# Notebook: a 65-residue minibinder on a bacterial Nudix hydrolase domain

The surface covered here is a mixed one. At its centre is a greasy, aromatic stretch of loop and strand, with two neighbouring phenylalanines, a tryptophan and a run of prolines. An arginine sits at one edge. On the other side are several lysines, a small apolar pocket and a few acidic residues. A binder therefore meets flat rings, positive charge and some negative charge within one footprint.

The target is a Nudix hydrolase domain-containing protein from Bacteria; Nudix enzymes typically cleave nucleoside diphosphates linked to another group. Every structure and every outcome below is computed, not measured, so statements about binding are predictions rather than experimental findings.

Target sequence: MSKSRVSAGLLMYRIVGGVLQVLLVHPGGPFFRTKDEGAWSIPKGEVEPGEDPQAAAVREFAEEIGVEPTGPLLALTPVEQKGGKVVHAWAVEGDCDTGAISCNTFTIEWPPRSGRRAEFAEIDRAAFFGPEEAMRKINAGQAPLIDELEKIVEGLA

Starting binder sequence: MNAFLLLFEIGGIVYKVYYQKLDGKYYATIFYGFDDDLFPKNPKEKDIEISEELFEKMKEVYLAQ

Computed backbone of the complex, before any changes:
Amino acid sequence: MSKSRVSAGLLMYRIVGGVLQVLLVHPGGPFFRTKDEGAWSIPKGEVEPGEDPQAAAVREFAEEIGVEPTGPLLALTPVEQKGGKVVHAWAVEGDCDTGAISCNTFTIEWPPRSGRRAEFAEIDRAAFFGPEEAMRKINAGQAPLIDELEKIVEGLA
Amino acid sequence: MNAFLLLFEIGGIVYKVYYQKLDGKYYATIFYGFDDDLFPKNPKEKDIEISEELFEKMKEVYLAQ
């Protein structure tokens, strides 16, 4: 029985006052509620069988953030997270209202053995970060995406 | 302290285990099957009764973090 070990996502960035900022999201639910540094990710999700990874990245971004990216997509070098999951990513220049994100929910019994079903957003926070802070926030396996984006942006200056 | 959550990485896979004392018994609820290490889209769970000794040892691990 196969499971997708490939995810695809978008690294949305903006330039504000000459400073690069990148959009990251924080997982919802009880498992990472008190975790911050290293717990953030680019918006991403599984690539479905037969699905084009770039199309998956756009689909997942729209589902998680609630807006469609409109600029050109710049392919980044795929990264490998712990456990062997490969993340394909594209950079896109853009902006969004991080206070108005709209994403899917999941439901679990929480706490365990309580008889209570609790609904959690898949993402509980979104924010733009400068490069230094983004490097501290992001899942360590995704950190090379930030470095690569910085070099691309510098080369365009 | 009657409940706490620990994360374990074994073989590159992160397991999330909720330990609790409830009605004089001790339990570990293991959450697994995440397709994304950060976003639990369809988490699965296995709940087992554990010994007081194991519960107290894991509590020591939790408090040492």
């Amino acid at each position: 029985m196969s499971k997708s070990r490939v995810s695809a996502g978008l690294l949305m960035y903006r330039i504000v006052g000459g400073v690069l900022q990148v959009l990251l999201v924080h997982p919802g639910g009880p498992f990472f509620r008190t975790k911050d540094e290293g717990a953030w990710s680019i918006p991403k999700g599984e690539v479905e069988p037969g699905e084009d990874p770039q199309a998956a990245a756009v689909r997942e971004f729209a589902e998680e953030i609630g807006v469609e990216p409109t600029g050109p997509l710049l392919a980044l070098t795929p990264v490998e997270q712990k456990g062997g999951k490969v993340v394909h990513a594209w950079a896109v220049e853009g902006d969004c209202d991080t206070g108005a994100i709209s994403c899917n929910t999941f439901t679990i019994e929480w706490p365990p053995r309580s008889g209570r079903r609790a609904e959690f957003a898949e993402i509980d926070r979104a924010a733009f970060f400068g490069p230094e802070e983004a490097m501290r926030k992001i899942n360590a396996g995704q950190a090379p995406l930030i470095d690569e984006l910085e070099k691309i942006v510098e080369g365009l200056a | 302290m009657n409940a706490f959550l620990l994360l374990f990485e074994i073989g590159g896979i992160v397991y999330k285990v909720y330990y609790q004392k409830l009605d004089g018994k001790y339990y570990a609820t293991i959450f697994y099957g995440f397709d994304d290490d950060l976003f639990p889209k369809n988490p699965k769970e296995k709940d087992i009764e554990i010994s007081e000794e194991l519960f107290e040892k894991m509590k020591e691990v939790y408090l040492a973090q």

In the starting model, binder strands 2 and 3 cover the aromatic stretch. Binder Y18 and F31 both touch target W110 and P112, and binder K16 lies on target F31 and F32. Binder L22, Y27 and D47 gather around target R113, D47 with a salt bridge. The loop after strand 3 supplies D36, paired with target K44, and L38 and F39, which rest near target P27. This start is the first current lead.

## Round 1: Y18W + F31I + D35Q

The triple mutation falls far behind in the prediction, and the start remains the current lead. In the lead, binder Y18 covers target W110, P111 and P112, while binder F31 touches target F31, W110 and P112. Binder D35 sits near target E46, an unfavorable pairing of like charges, but its backbone also hydrogen-bonds to target K85. The model gives no trustworthy placement for the new side chains, so their contacts cannot be read. Replacing the ring at 31 with a branched aliphatic chain may remove useful aromatic contact, but three changes came together and none can be singled out.

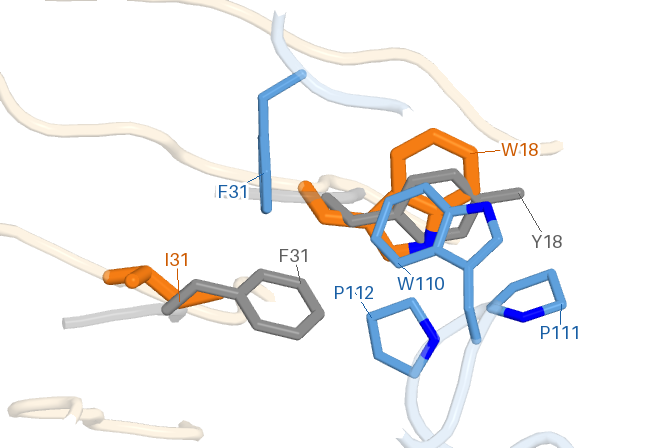
Close-up of Y18W and F31I, with the old side chains gray, the new ones orange, and target residues F31, W110, P111 and P112 blue. In every panel, a dashed line is a polar contact in that particular model; the discussion ignores those that don't recur across predictions.

## Round 2: Y27F

Computed binding stays about level, so the current lead is kept. Binder position 27, in strand 3, lies against target R113 both before and after. The mutation removes a hydroxyl and leaves the ring. The likely reading is that the ring does the work here and the hydroxyl adds little.

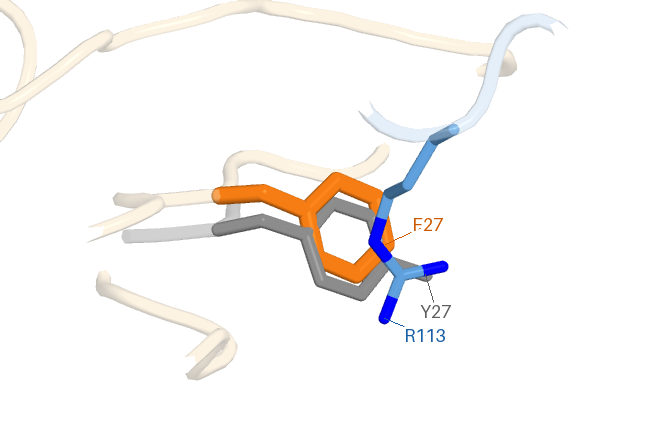
Close-up of Y27F beside target residue R113.

## Round 3: L22H + F39L + D47A

Computed binding goes down sharply with this set, and the start stays in the lead. Before the change, binder L22 and D47 both contact target R113, and D47 also forms a salt bridge with it. Binder F39, in the loop, reaches target V25, P27, S41 and I123. The model settles on no reliable interface for the mutant. Alanine cannot replace the negative charge of D47 opposite an arginine, which may be part of the cost, but the set does not separate that from the other two changes.

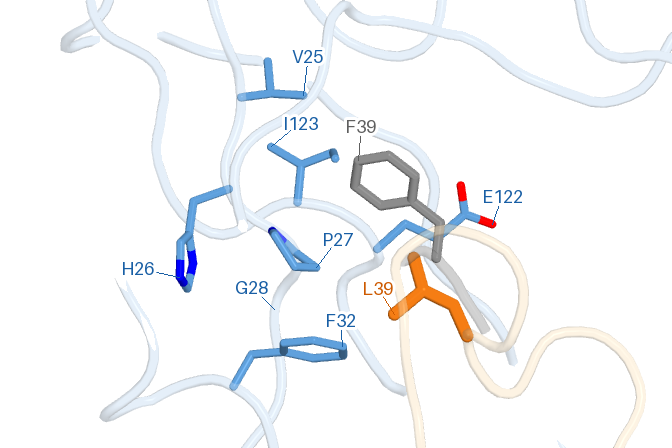
Close-up of F39L with target residues V25, H26, P27, G28, F32, E122 and I123.

## Round 4: L5W

This single mutation comes out behind in the prediction; the current lead does not change. Binder L5, in strand 1, makes only slight contact with target P30 and F31. Tryptophan reaches more, lying on target F31 and W110, yet the whole pose shifts. Binder F39 picks up target F106 as binder P40 loses it. More aromatic contact at one point does not pay here, perhaps because the bulk of the new side chain disturbs the fit elsewhere.

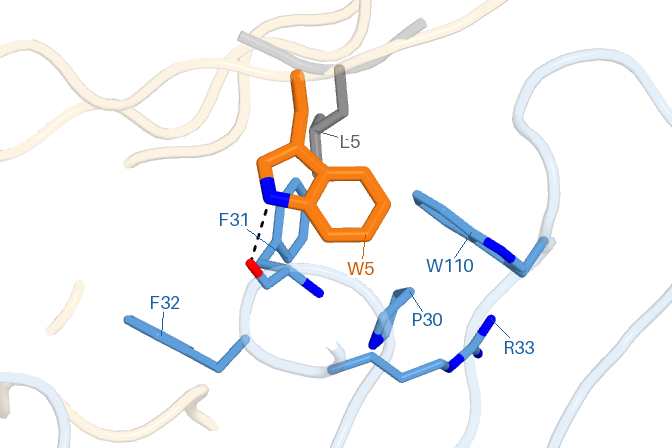
Close-up of L5W with target residues P30, F31, F32, R33 and W110.

## Round 5: F31L

The prediction puts this mutation behind, and the start is still the current lead. Binder F31 spans target F31, W110 and P112 from strand 3. Leucine holds on to target F31 alone, while binder L7 gains a contact with target K35. Leucine is greasy but has no ring, so the likely loss is broad contact with the target's tryptophan and proline.

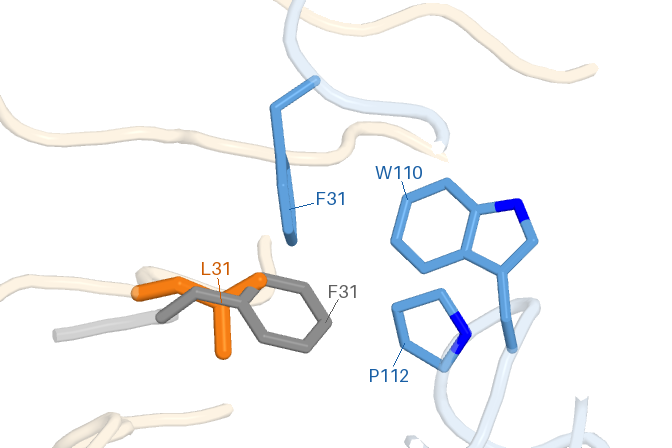
Close-up of binder F31L with target residues F31, W110 and P112.

## Round 6: G33A + D36Y + K41R

Together these three come out behind, leaving the lead where it was. Binder G33 has no steady contact with the target, and neither does its alanine replacement. Binder D36 gives up its salt bridge with target K44, and Y36 lies on target F32 instead. Binder K41 pairs with target E60 and E64; R41 pairs with target E122. Binder F34 also loses target F31. Giving up an acid that faces a lysine may contribute, though the set does not isolate it.

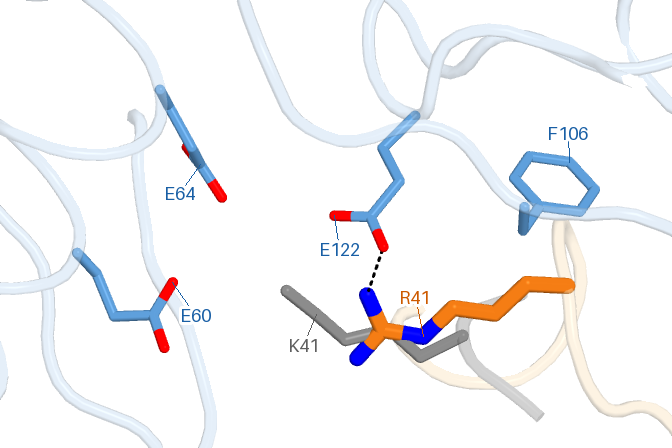
Close-up of K41R with target residues E60, E64, F106 and E122.

## Round 7: K16P

Here computed binding goes up by a large margin, and the K16P design becomes the current lead. Binder position 16, in strand 2, touches target F31 and F32 with either side chain. Around it, binder L7 gains target K35, and binder V14 and F34 both gain target F32; binder E9 loses its salt bridge with target K82. Proline is apolar and uncharged, which plausibly suits two phenylalanines better than a lysine does. The direct contacts alone would not have revealed so large a gain.

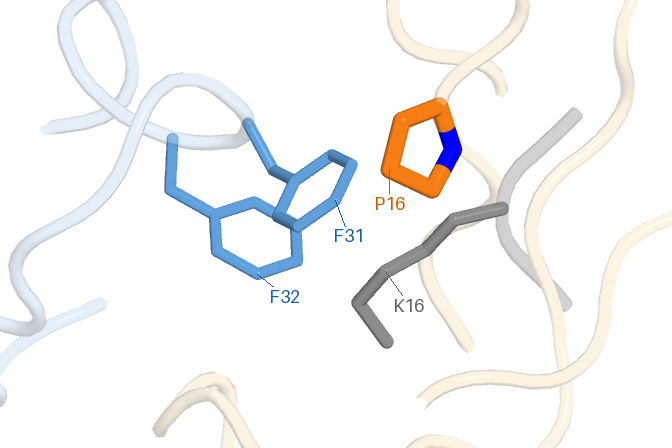
Close-up of K16P with target residues F31 and F32.

## Round 8: N2D + F39D + P43Y

The set comes out ahead in the prediction and is carried forward as the current lead, on top of K16P. Binder position 2 has no steady contact before or after. Binder F39 leaves a greasy group of target residues, V25, H26, P27, S41 and I123, and D39 touches nothing steadily. Binder P43 lies on target F31; Y43 keeps that and adds I108. Elsewhere, binder L5 moves from target F31 to W110, E9 forms a salt bridge with target K35, and D36 gains a hydrogen bond to target N139. The larger aromatic side chain at 43 may help by covering more apolar surface, but credit cannot be divided among the three.

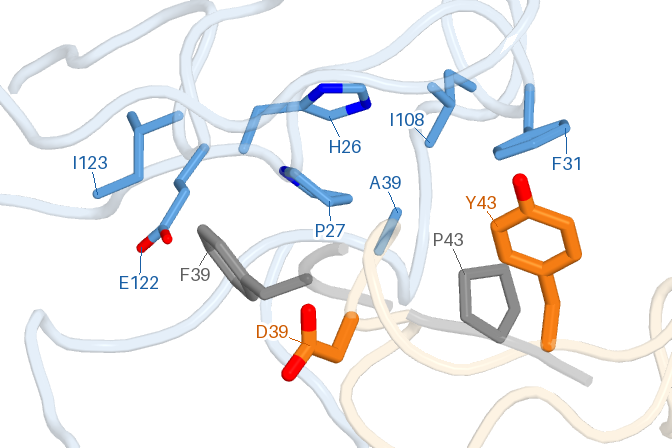
Close-up of F39D and P43Y with target residues H26, P27, F31, A39, I108, E122 and I123.

## Round 9: F34Y + D36H + K41R

This combination drops far behind, so the round 8 design stays in the lead. In that lead, the binder D36 side chain hydrogen-bonds to target Q81 and N139 and to the backbone of K82, and its own backbone bonds to N139. H36 has only faint contacts with target P27, G28, F106 and E122. Binder Y34 keeps target F32 but not F31. Binder R41 touches target F106 and I108 and loses the salt bridge that K41 makes with E122. The pose shifts, and binder E9 loses target K35. Losing the acid at 36 and its polar contacts is a plausible part of the drop, not a proven one.

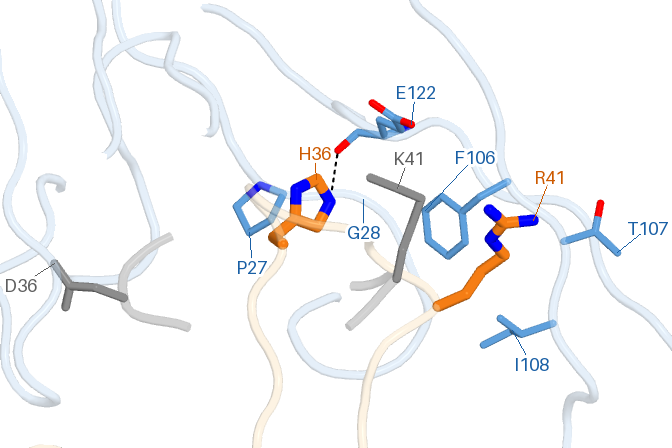
Close-up of D36H and K41R, the old binder laid onto the new pose, with target residues P27, G28, F106, T107, I108 and E122.

## Round 10: L38D

Computed binding goes down, and the mutation is not kept. Binder L38, in the loop, nestles against target P27, F32, K35 and A39. D38 leaves all four, forming a salt bridge with target K44 and a hydrogen bond to Q81. Binder D36 loses its backbone hydrogen bond to target N139. The new polar partners do not make up the difference in the model, probably because a charged side chain cannot replace leucine's apolar contact.

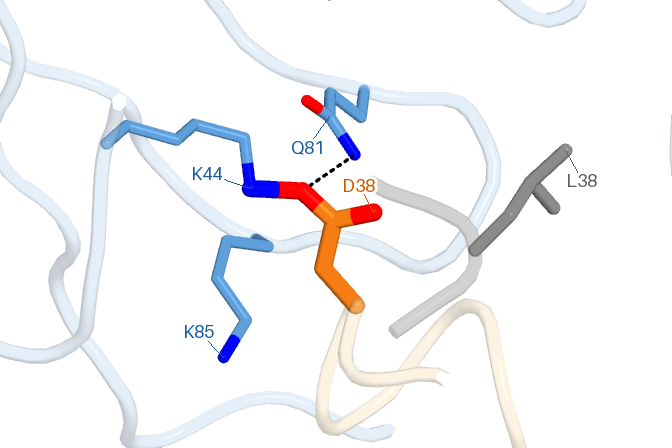
Close-up of L38D, the old binder laid onto the new pose, with target residues K44, Q81 and K85.

## Round 11: L7I

The result is about even, and the current lead is retained. Binder L7, in strand 1, lies on target K35. Isoleucine makes only light contact there and with target F31, F32 and T34. Both side chains are apolar and similar in size, which may be why the model treats them as near equals.

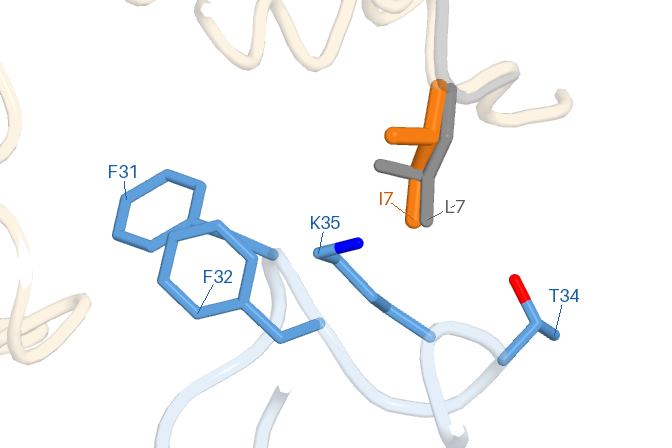
Close-up of L7I with target residues F31, F32, T34 and K35.

## Round 12: F31E + D36E + L38V

Far behind in the prediction, this set leaves the lead unchanged. Binder E31 still touches target F31 but loses W110 and P112. Binder E36 keeps the negative charge of D36 yet loses its hydrogen bonds, with only faint contact to target K82 and G83. Binder V38 keeps target P27 and F32 but not K35 or A39. The pose shifts and binder E9 loses its salt bridge with target K35. A charged side chain in place of a ring is likely to be costly among aromatics, though its share of the drop is unknown.

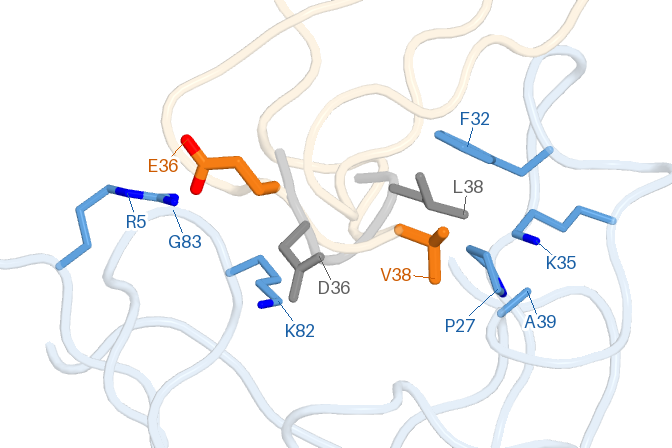
Close-up of D36E and L38V with target residues R5, P27, F32, K35, A39, K82 and G83.

## Round 13: F31Y

Computed binding is essentially unchanged, so the lead stands. Binder Y31 still lies on target F31 and W110, losing only P112, while binder L5 moves from target W110 to F31. The ring survives the mutation, and that is the likely reason the added hydroxyl is tolerated.

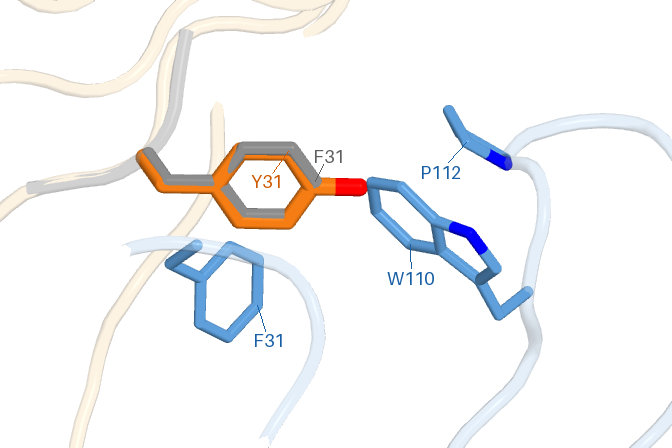
Close-up of binder F31Y with target residues F31, W110 and P112.

## Round 14: L38V

Now alone, this mutation comes out behind, and L38 stays in the current lead. Binder V38 still touches target P27 and F32 but no longer reaches K35 or A39. Binder D36 loses its hydrogen bond to target N139, while binder D35 gains a salt bridge with target R5. Valine is apolar but smaller than leucine, so it probably fills this part of the surface less well.

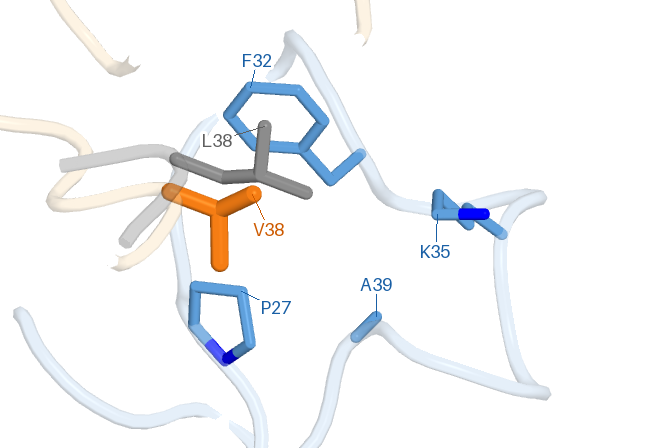
Close-up of L38V with target residues P27, F32, K35 and A39.

## Round 15: L7H + Q20F + L22D

The prediction places this triple far behind; nothing is carried forward. Binder H7 trades contact with target K35 for a hydrogen bond to the backbone of target F31. Binder Q20 gives up a hydrogen bond to the backbone of P112, and F20 lies on target P112 and R113. Binder L22 rests on target R113, but D22 scarcely meets it. Binder L5, V14 and L38 also lose target contacts at W110, F32 and P27 respectively. An acid near an arginine might look attractive, but here D22 forms no salt bridge. The contacts do not show which change costs most.

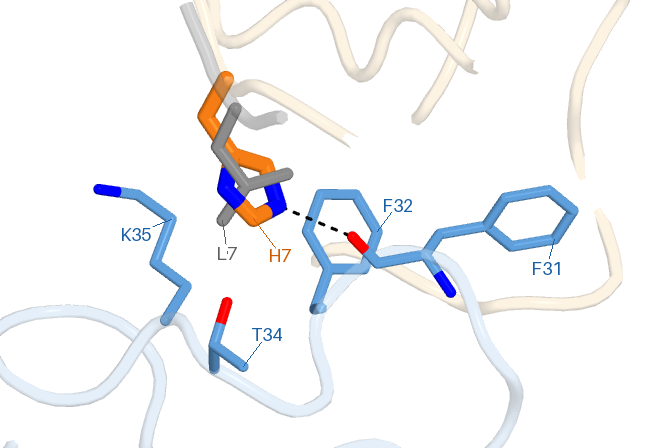
Close-up of L7H with target residues F31, F32, T34 and K35.

## Round 16: D35F + L38K + K41E

Computed binding falls steeply, and the current lead holds. Binder F35 gains firmer contact with target K85. Binder K38 abandons the apolar group for a salt bridge with target E64, a hydrogen bond to the backbone of K44 and contact with E122. Binder E41 has no steady contact, whereas K41 touches target F106 and pairs with E122. The pose shifts, and binder D39 ends up near target E46, like charge facing like. Reversing the charge at 41 next to an acidic residue is a plausible problem, but it is not isolated.

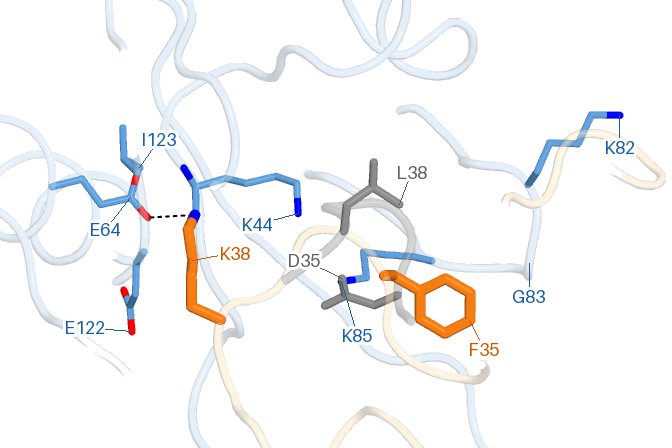
Close-up of L38K and D35F, the old binder laid onto the new pose, with target residues K44, E64, K82, G83, K85, E122 and I123.

## Round 17: L5F + L22M + D37E

This set comes out behind, and the lead is not replaced. Binder F5 touches target F31 as well as W110, and M22 still lies on target R113. Binder E37 keeps both salt bridges of D37, to target K44 and K85, but not its hydrogen bond to Q81. Binder P16 loses target F32, and D36 loses its hydrogen bond to the backbone of K82. With contacts both gained and lost, the cause remains open.

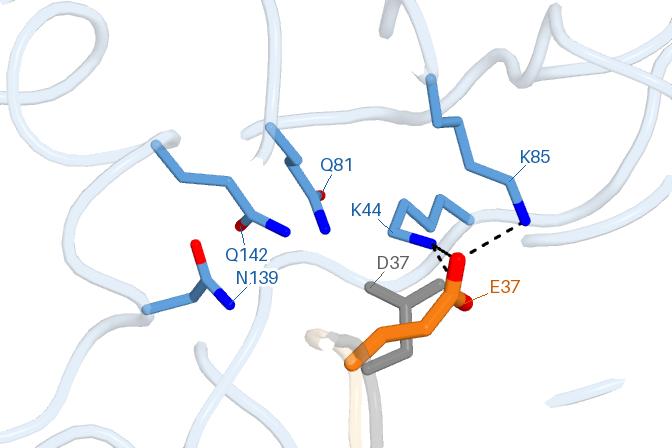
Close-up of D37E with target residues K44, Q81, K85, N139 and Q142.

## Round 18: F31V

Valine at 31 comes out behind in the prediction, and the current lead is again kept. Binder V31 touches target F31 but loses W110 and P112. Binder P16 also loses target F32, and L38 loses P27, while binder D35 gains a salt bridge with target R5. As with leucine at this position, the probable weakness is an apolar side chain without a ring.

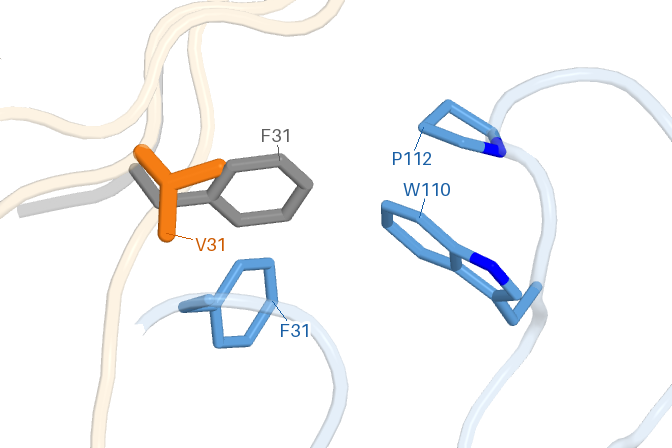
Close-up of binder F31V with target residues F31, W110 and P112.

## The best design and what this target wants

The overall best is the round 8 design, which carries K16P, N2D, F39D and P43Y. It is predicted to bind far better than the start.

Final binder sequence: MDAFLLLFEIGGIVYPVYYQKLDGKYYATIFYGFDDDLDPKNYKEKDIEISEELFEKMKEVYLAQ

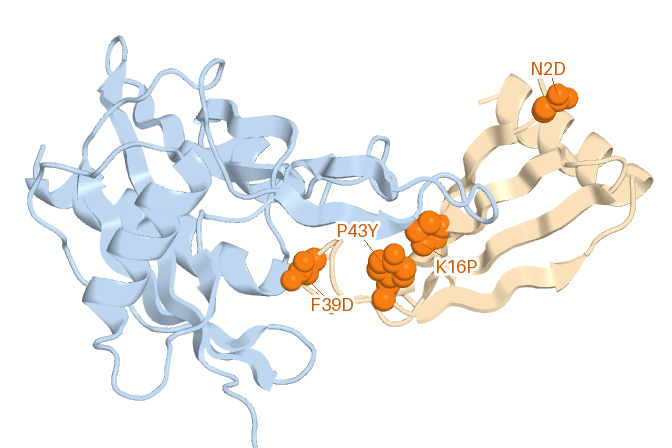
The whole final complex, target pale blue and binder pale orange, with the side chains that differ from the start as orange spheres.

The clearest lesson concerns the aromatic stretch. At binder position 31 the predictions favor a ring against target F31 and W110: phenylalanine and tyrosine come out level, while leucine and valine each fall behind alone. Isoleucine and glutamate appear only in sets that fall far behind. At position 16, facing target F31 and F32, proline is strongly favored over lysine. Tyrosine at 43 belongs to a set that gains, so its own value is likely but unproven.

At position 38, beside target P27, F32, K35 and A39, the predictions favor leucine. Valine and aspartate each lose ground alone, and lysine appears only in a losing set. Bulk is not always welcome, since tryptophan at position 5 falls behind. Position 7 tolerates leucine or isoleucine.

Around target R113, an aromatic ring at binder position 27 suffices, with or without the hydroxyl. Keeping L22 and the acid D47 is the cautious choice, because their replacements were tried only within losing sets.

Facing the target's lysines and polar groups, the acids D36 and D37 are worth keeping, and so is K41 near target E122. Every replacement at these three positions sits in a set that loses, so the evidence is suggestive rather than isolated. Overall, the predictions favor rings and apolar side chains over the target's aromatic stretch, leucine in its small apolar pocket, and acids toward its lysines. They advise against putting charge in the greasy places or trading a ring at 31 for an aliphatic chain.